# Nanobody mutants against a Solirubrobacterales cupin domain-containing protein

Target sequence: MTGFSTVNLLEIEDSTGDRAPGMEARFGRKHLNSRDLGVSLFRYAPNLRSPMAHSHREQEEAYVVVAGSGRVLLDDQVQDLHQWDVVRVAPEIVRAFEAGPNGLDIIAIGGPKPPEGDGVPGTAAWPDAQ

Starting nanobody, numbered sequentially along the chain: QVQLVESGGGLVQAGDSLRLSCAASGLTISDYLVGWFRQAPGREREFVASISTGGELTYGTDSVKGRFAISRDNAKNTMYLQMNSLKPEDTAVYYCAADDGDLDAWDLFYWGQGTQVTVSS

A model of the two together, with the target as the first chain:
């Protein structure tokens, strides 16, 4: 198609519907007609944990904190997240997010997506109950 | 409208077997990643087992693998979880879930309302 495209992620319709109260998810891959890149916006209401954890078969991903703060679970380890932190996650690492008291907005960037899908459900091993 | 309805839960003794069913409407299960999760009081929801659109099976832990078997019947639009050699630690509400596979993230599942499994010692 064309060699370039532009979309404002906030103009993409939120895909969560009723399935994830307190979240927004806006997926750029299709709107950009991107072959090799996923670029998505995820927003989490204050104190919200991801409903579940996941990993990938093939895609490496990176997550950029663009607003707010929180924590990320990476297998059995937890790291604090602050604005402009970037977390690179190898495919096999189980990840989940928790928003801080002012919420959490992240940009997720993924590599090429295999045709059969890439996500693998996982269990969040948070060390503290919510 | 998508609906997932679990059945087959109940109270059983350690060592018993149960088969859970998840009947789906509003979606065709062969087009979705489908699976089972469980949640005991005060714990996070735990992944149990899934079937990808391509038929690949994934199990959450080694203790579940070998005791539990996930399957689906596309003609009945239903998936199953066969649970053998049940232990008290398997006590939980069991949820079926489906993810449309089109999204770049796996946080957006359709969920059933759950069925209680209680395993007494």
């Amino acid at each position: 198609m064309t060699g370039f495209s532009t979309v404002n992620l906030l103009e993409i319709e939120d895909s969560t519907g009723d399935r994830a109260p307190g979240m927004e998810a806006r997926f750029g891959r299709k709107h950009l007609n991107s072959r090799d890149l996923g670029v998505s916006l995820f927003r989490y209401a204050p104190n919200l944990r991801s409903p579940m954890a996941h990993s990938h078969r093939e895609q490496e991903e990176a997550y950029v904190v663009v607003a707010g703060s929180g924590r990320v679970l990476l297998d059995d380890q937890v790291q604090d997240l602050h604005q402009w932190d970037v977390v690179r996650v190898a495919p096999e690492i189980v990840r989940a997010f928790e928003a801080g008291p002012n919420g959490l907005d992240i940009i997720a960037i993924g590599g090429p997506k295999p045709p059969e899908g890439d996500g693998v459900p996982g269990t969040a091993a948070w060390p503290d109950a919510q | 409208q998508v609906q997932l309805v679990e059945s087959g839960g109940g109270l059983v003794q350690a060592g018993d077997s149960l088969r859970l069913s998840c009947a789906a409407s509003g979606l065709t299960i062969s087009d979705y990643l489908v699976g089972w999760f469980r949640q005991a009081p005060g714990r996070e929801r735990e992944f149990v087992a899934s079937i990808s659109t391509g038929g690949e099976l994934t199990y959450g832990t080694d203790s579940v693998k070998g005791r539990f078997a996930i399957s689906r019947d596309n003609a009945k639009n239903t998936m199953y979880l066969q649970m053998n050699s049940l232990k008290p630690e398997d006590t939980a509400v069991y949820y079926c879930a489906a993810d449309d596979g089109d999204l770049d993230a796996w946080d957006l599942f359709y969920w059933g309302q759950g069925t209680q499994v209680t395993v007494s010692s």

Nothing here is measured: the structures and the outcomes are all computed predictions.

## The CDR loops

The first mutant, E56D/D102Q/L108Y, is predicted to bind much more weakly than the starting design. Originally, E56 and D102 form salt bridges with target R57 and K30, and L108 lies against target S15, T16 and F27. The mutant cannot be placed reliably, so contacts do not explain the loss.

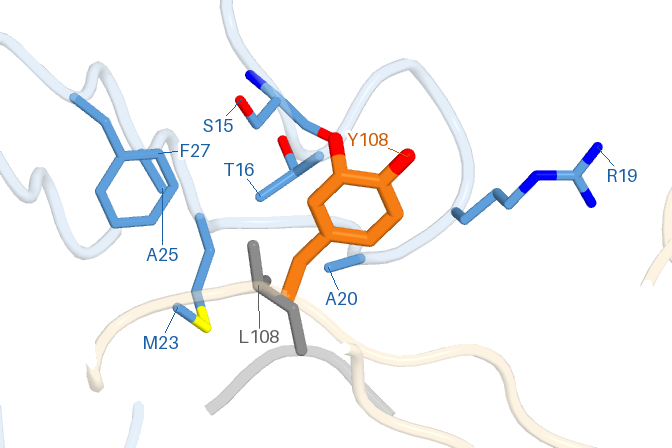
L108Y near target S15, T16, R19 and F27, with the old side chain gray, the new one orange and target residues blue. Each close-up shows one of several predicted models, with close polar atoms joined by dashes; the discussion ignores those that don't recur across predictions.

The calculation disfavors L33K/F109G relative to the start. L33 rests on target P121 and F109 on target M52. Adding charge at one nonpolar contact and removing the side chain at the other is plausibly costly, though the mutant's position is uncertain.

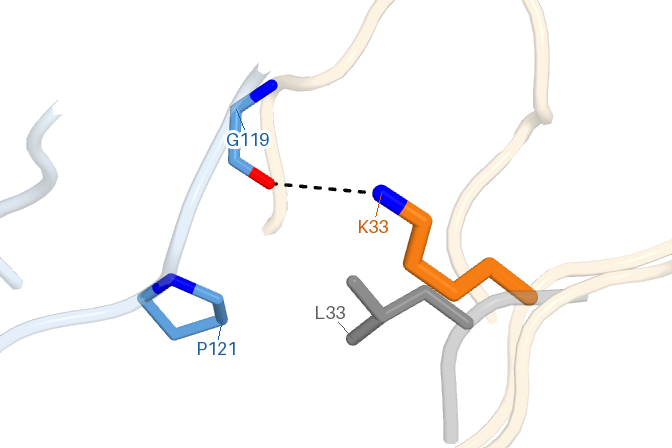
L33K beside target G119 and P121.

E56I/G101P is predicted to bind more tightly and becomes the current lead. I56 gives up the salt bridge to target R57, P101 retains the backbone hydrogen bond to target K113, and binder D107 now meets target M52. Proline may stiffen CDR3 in a useful shape, but neither mutation is tested alone.

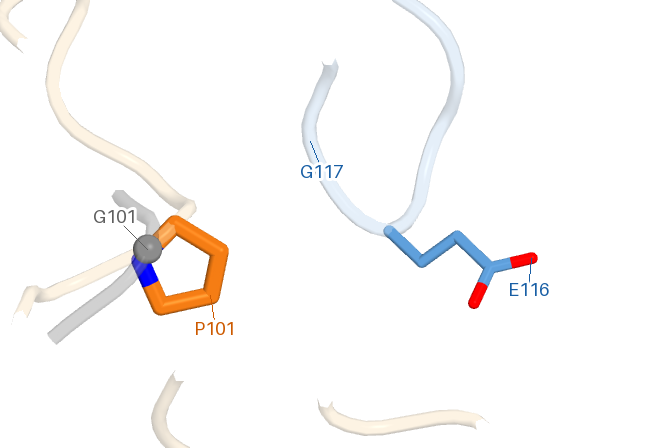
G101P near target E116 and G117.

## CDR3 and its CDR2 neighbors

T53Y/D104Q is predicted to destabilize the complex. Y53 gains contact with target E116 and G117, but Q104 loses the aspartate's salt bridges to target R29 and K113 and only grazes target F27. The lost charge pairing may outweigh the added packing.

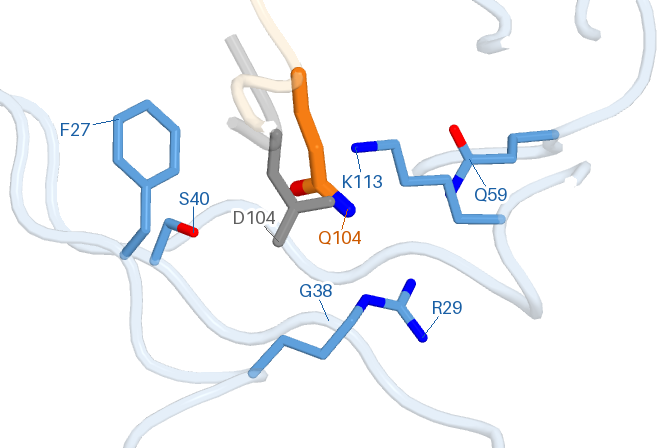
D104Q among target F27, R29 and K113.

For D102E/L108E/Y110Q, the prediction is weaker binding. E102 keeps the salt bridge to target K30, and Q110 stays against target R19. Where L108 covers target S15, T16, R19 and F27, glutamate reaches only T16, suggesting that this patch prefers a nonpolar side chain.

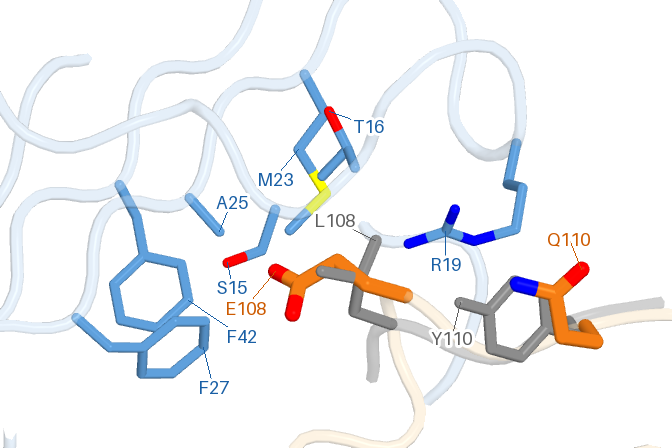
L108E and Y110Q near target S15, T16, R19 and F27.

T53H/F109D/Y110Q is strongly disfavored by the calculation. In the current lead, T53 brushes target E116, F109 covers target M52, and Y110 leans on target R19. Aspartate seems a poor partner for methionine, but there is no dependable model of this complex to check.

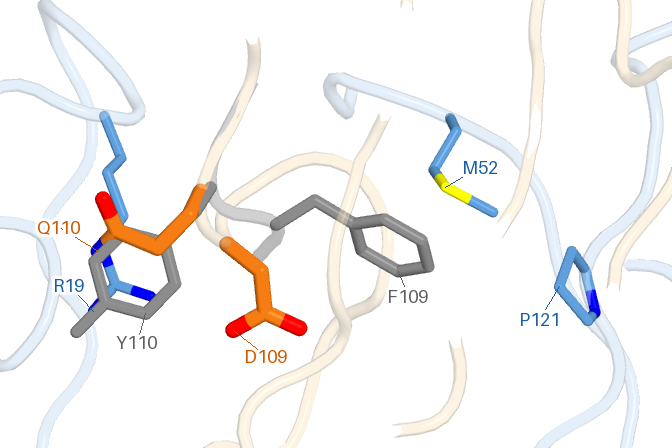
F109D and Y110Q, laid onto the earlier design's pose, near target R19, M52 and P121.

D104R/W106I/D107L leaves predicted binding about the same and is not kept. R104 has no stable partner, I106 loses the tryptophan's contacts around target H54 and G119, and backbone hydrogen bonds to target K113 disappear. L107 stays on target M52, while binder I56 and F109 pick up target R57 and P121. These contacts do not readily explain why so much loss is tolerated.

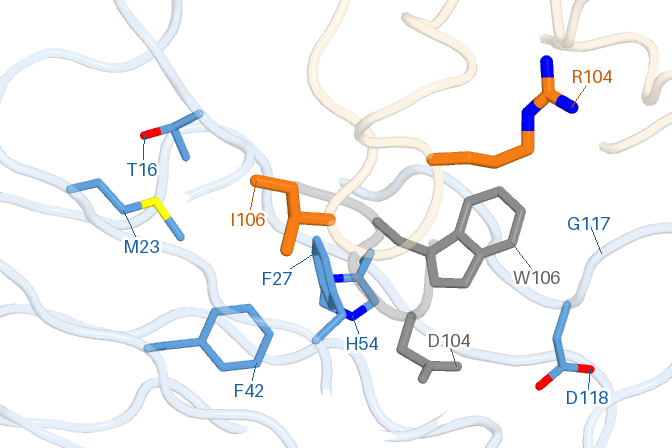
W106I and D104R with target F27, F42, H54 and D118.

T53N/D102R is also about neutral in the calculation, and the current lead stands. N53 adds a hydrogen bond to the backbone of target E116. R102 loses the salt bridge to target K30 but keeps its backbone bond to target K113. Either that bridge matters little or the mutations offset each other.

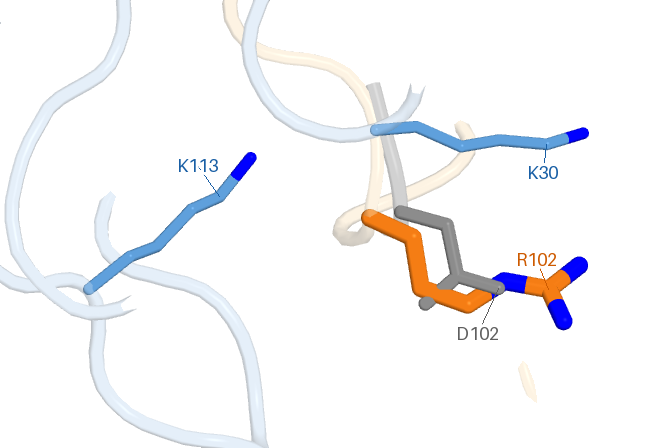
D102R beside target K30 and K113.

## Around target R57, V120 and F27

T58D/D102E/W106L is predicted to stabilize the complex, and all three mutations carry forward. Whereas threonine only skims target V120, D58 sits against it and pairs with target R57. E102 preserves the aspartate's contacts. The smaller L106 keeps target H54 and G119, trading target H56, G117 and D118 for the nonpolar V120 and P121. Both charge pairing and repacking may contribute.

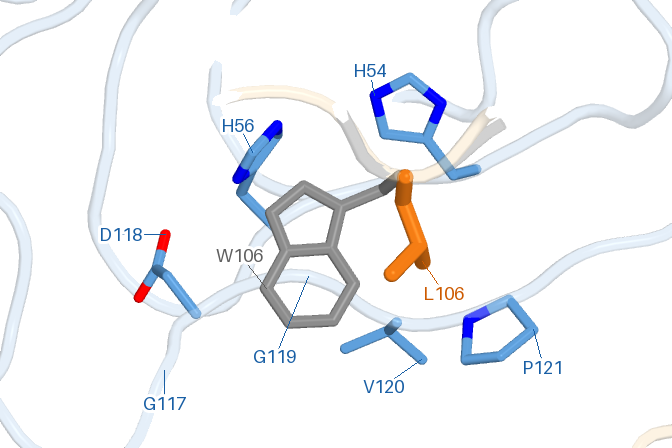
W106L among target H54, H56 and G117 through P121.

With D58M/A105S/Y110R, predicted binding is much weaker than for the current lead. M58 still touches target V120 but cannot form the salt bridge to target R57, and R110 brings positive charge close to target R19. S105 retains alanine's contacts, so the electrostatic changes are the likelier causes.

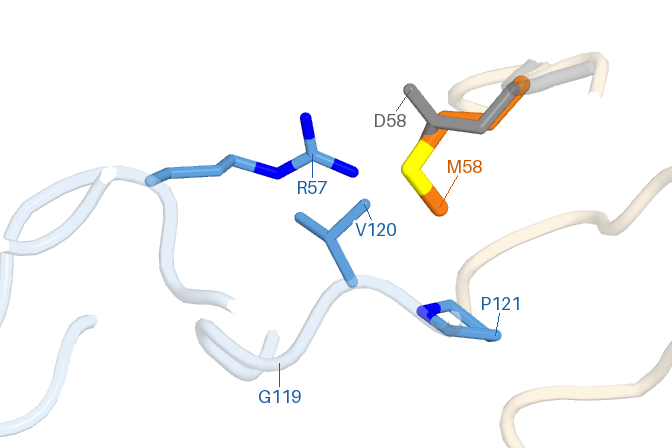
D58M near target R57 and V120.

The calculation strongly disfavors D58L/L103I/F109V. Again the salt bridge to target R57 goes. I103 stays on target F27 but loses its backbone bond to target K113, and V109 keeps target M52 while losing target P121. A second large setback on replacing D58 suggests that its charge matters, without isolating it.

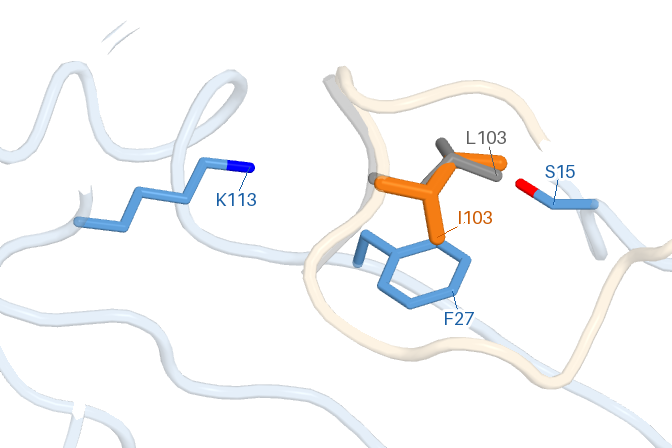
L103I with target S15, F27 and K113.

D104M/A105V is predicted to bind more weakly. M104 abandons target F27 and the salt bridges to target R29 and K113, lying instead along K113, G117 and D118. V105 touches target F27 and F42 as alanine does. Nonpolar contact appears a poor substitute for an acid in this basic patch.

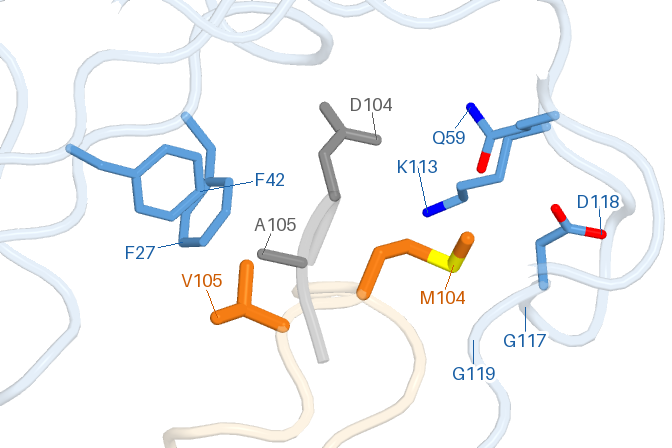
D104M and A105V near target F27, F42, K113 and D118.

S52N/A105S is favored by the calculation and becomes the current lead. N52, like the serine before it, only brushes the target, and S105 remains against target F27 and F42. Binder L106 slips off target P121. The contacts offer no clear reason for the gain.

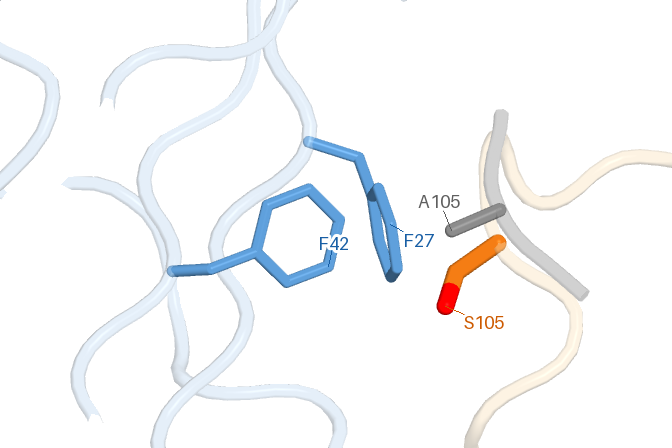
A105S beside target F27 and F42.

## The middle and end of CDR3

D104G/S105I/Y110M is predicted to destabilize the complex greatly. G104 loses the salt bridges to target R29 and K113, I105 leaves target F27 and F42, and M110 scarcely reaches target R19. Isoleucine may be too bulky where alanine, serine and valine all stay in place.

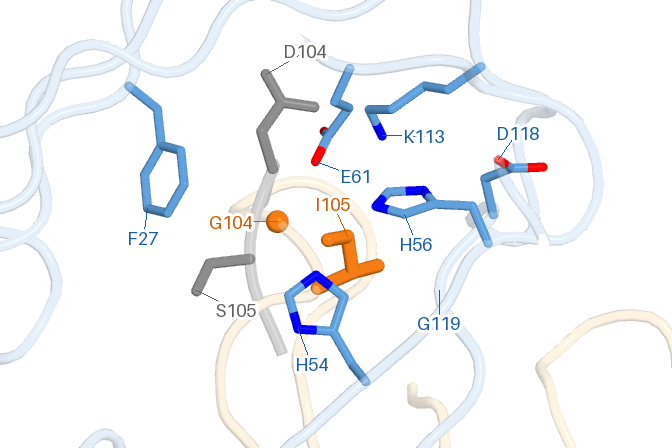
S105I and D104G with target F27, H54, E61 and K113.

Weaker binding is predicted for L106V/F109V/Y110Q. V106 no longer reaches target V120, and Q110 has little of the tyrosine's contact with target R19, although V109 still meets target M52. The smaller side chains probably fill the interface less well.

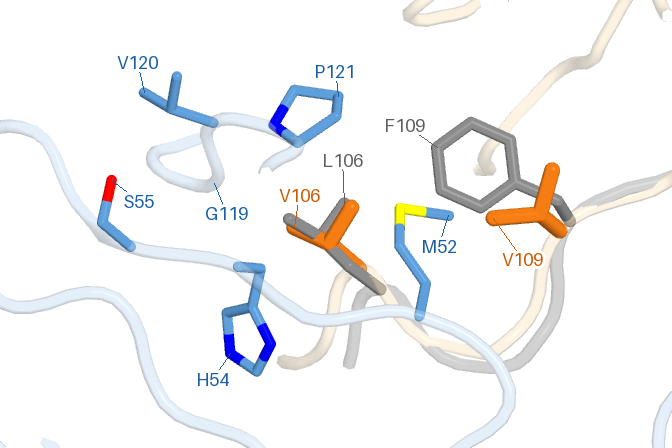
L106V and F109V near target M52, H54 and V120.

L33Q/L103V/D107S is disfavored by the calculation. Q33 exchanges packing against target P121 for a hydrogen bond to the backbone of target G119, and S107 largely withdraws from target M23 and P51. V103 loses the backbone bond to target K113, as isoleucine does, hinting that β-branching suits this position poorly.

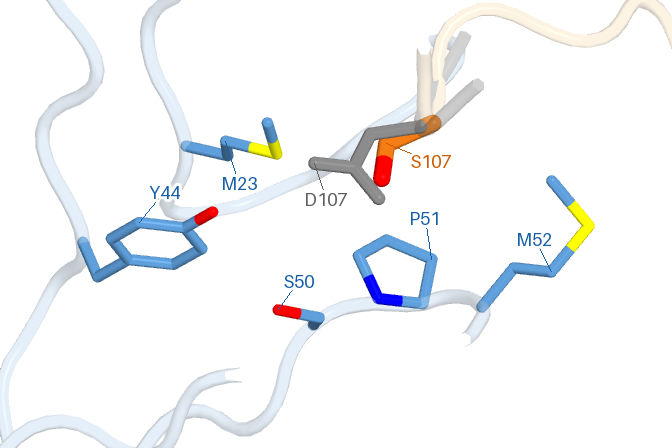
D107S near target M23, Y44, P51 and M52.

N52D/D104K/D107E is predicted to bind more weakly. D52 gains a salt bridge to target R57, and E107 moves from target M23 and P51 to F42. K104 bonds to the backbone of target P115 instead of pairing with target R29 and K113, and binder P101 and E102 lose their backbone bonds to that lysine. The charge reversal may displace the loop.

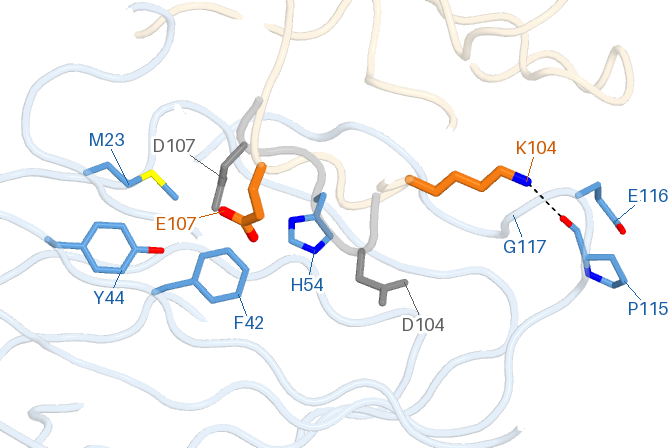
D104K and D107E, with the old binder laid onto the new pose, near target M23, F42 and P115.

## The whole interface

The best design carries S52N, E56I, T58D, G101P, D102E, A105S and W106L. It is predicted to bind much more tightly than the start, with a confidently modelled interface.

Final sequence: QVQLVESGGGLVQAGDSLRLSCAASGLTISDYLVGWFRQAPGREREFVASINTGGILDYGTDSVKGRFAISRDNAKNTMYLQMNSLKPEDTAVYYCAADDPELDSLDLFYWGQGTQVTVSS

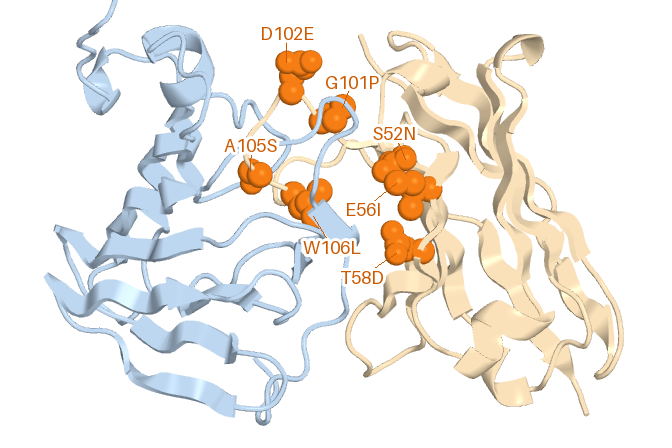
The final complex, with the target pale blue, the binder pale orange and side chains that differ from the start as orange spheres.

The predictions favor acids facing the target's basic residues, especially D58 at target R57 and D104 at target R29 and K113. Every mutant replacing either is disfavored, apart from the neutral one containing D104R. Charge at binder position 102 seems less critical. Binder residues 101 to 103 hold target K113 through their backbone, an arrangement compatible with proline at 101 and leucine at 103.

For packing, the predictions favor a small residue at 105 against target F27 and F42, leucine at 106 by target H54 and V120, and aspartate at 107 by target M23 and P51. They also favor keeping L33 on target P121, L108 on target F27, F109 on target M52 and Y110 on target R19. Framework residues F37 and F47 also meet target P121, but go untested.

Changes to avoid, by these calculations, include charge at binder positions 33 and 108 to 110, β-branching at 103 or 105, and loss of the aromatic rings at 109 and 110. Because every mutant combines mutations, each of these preferences remains an inference.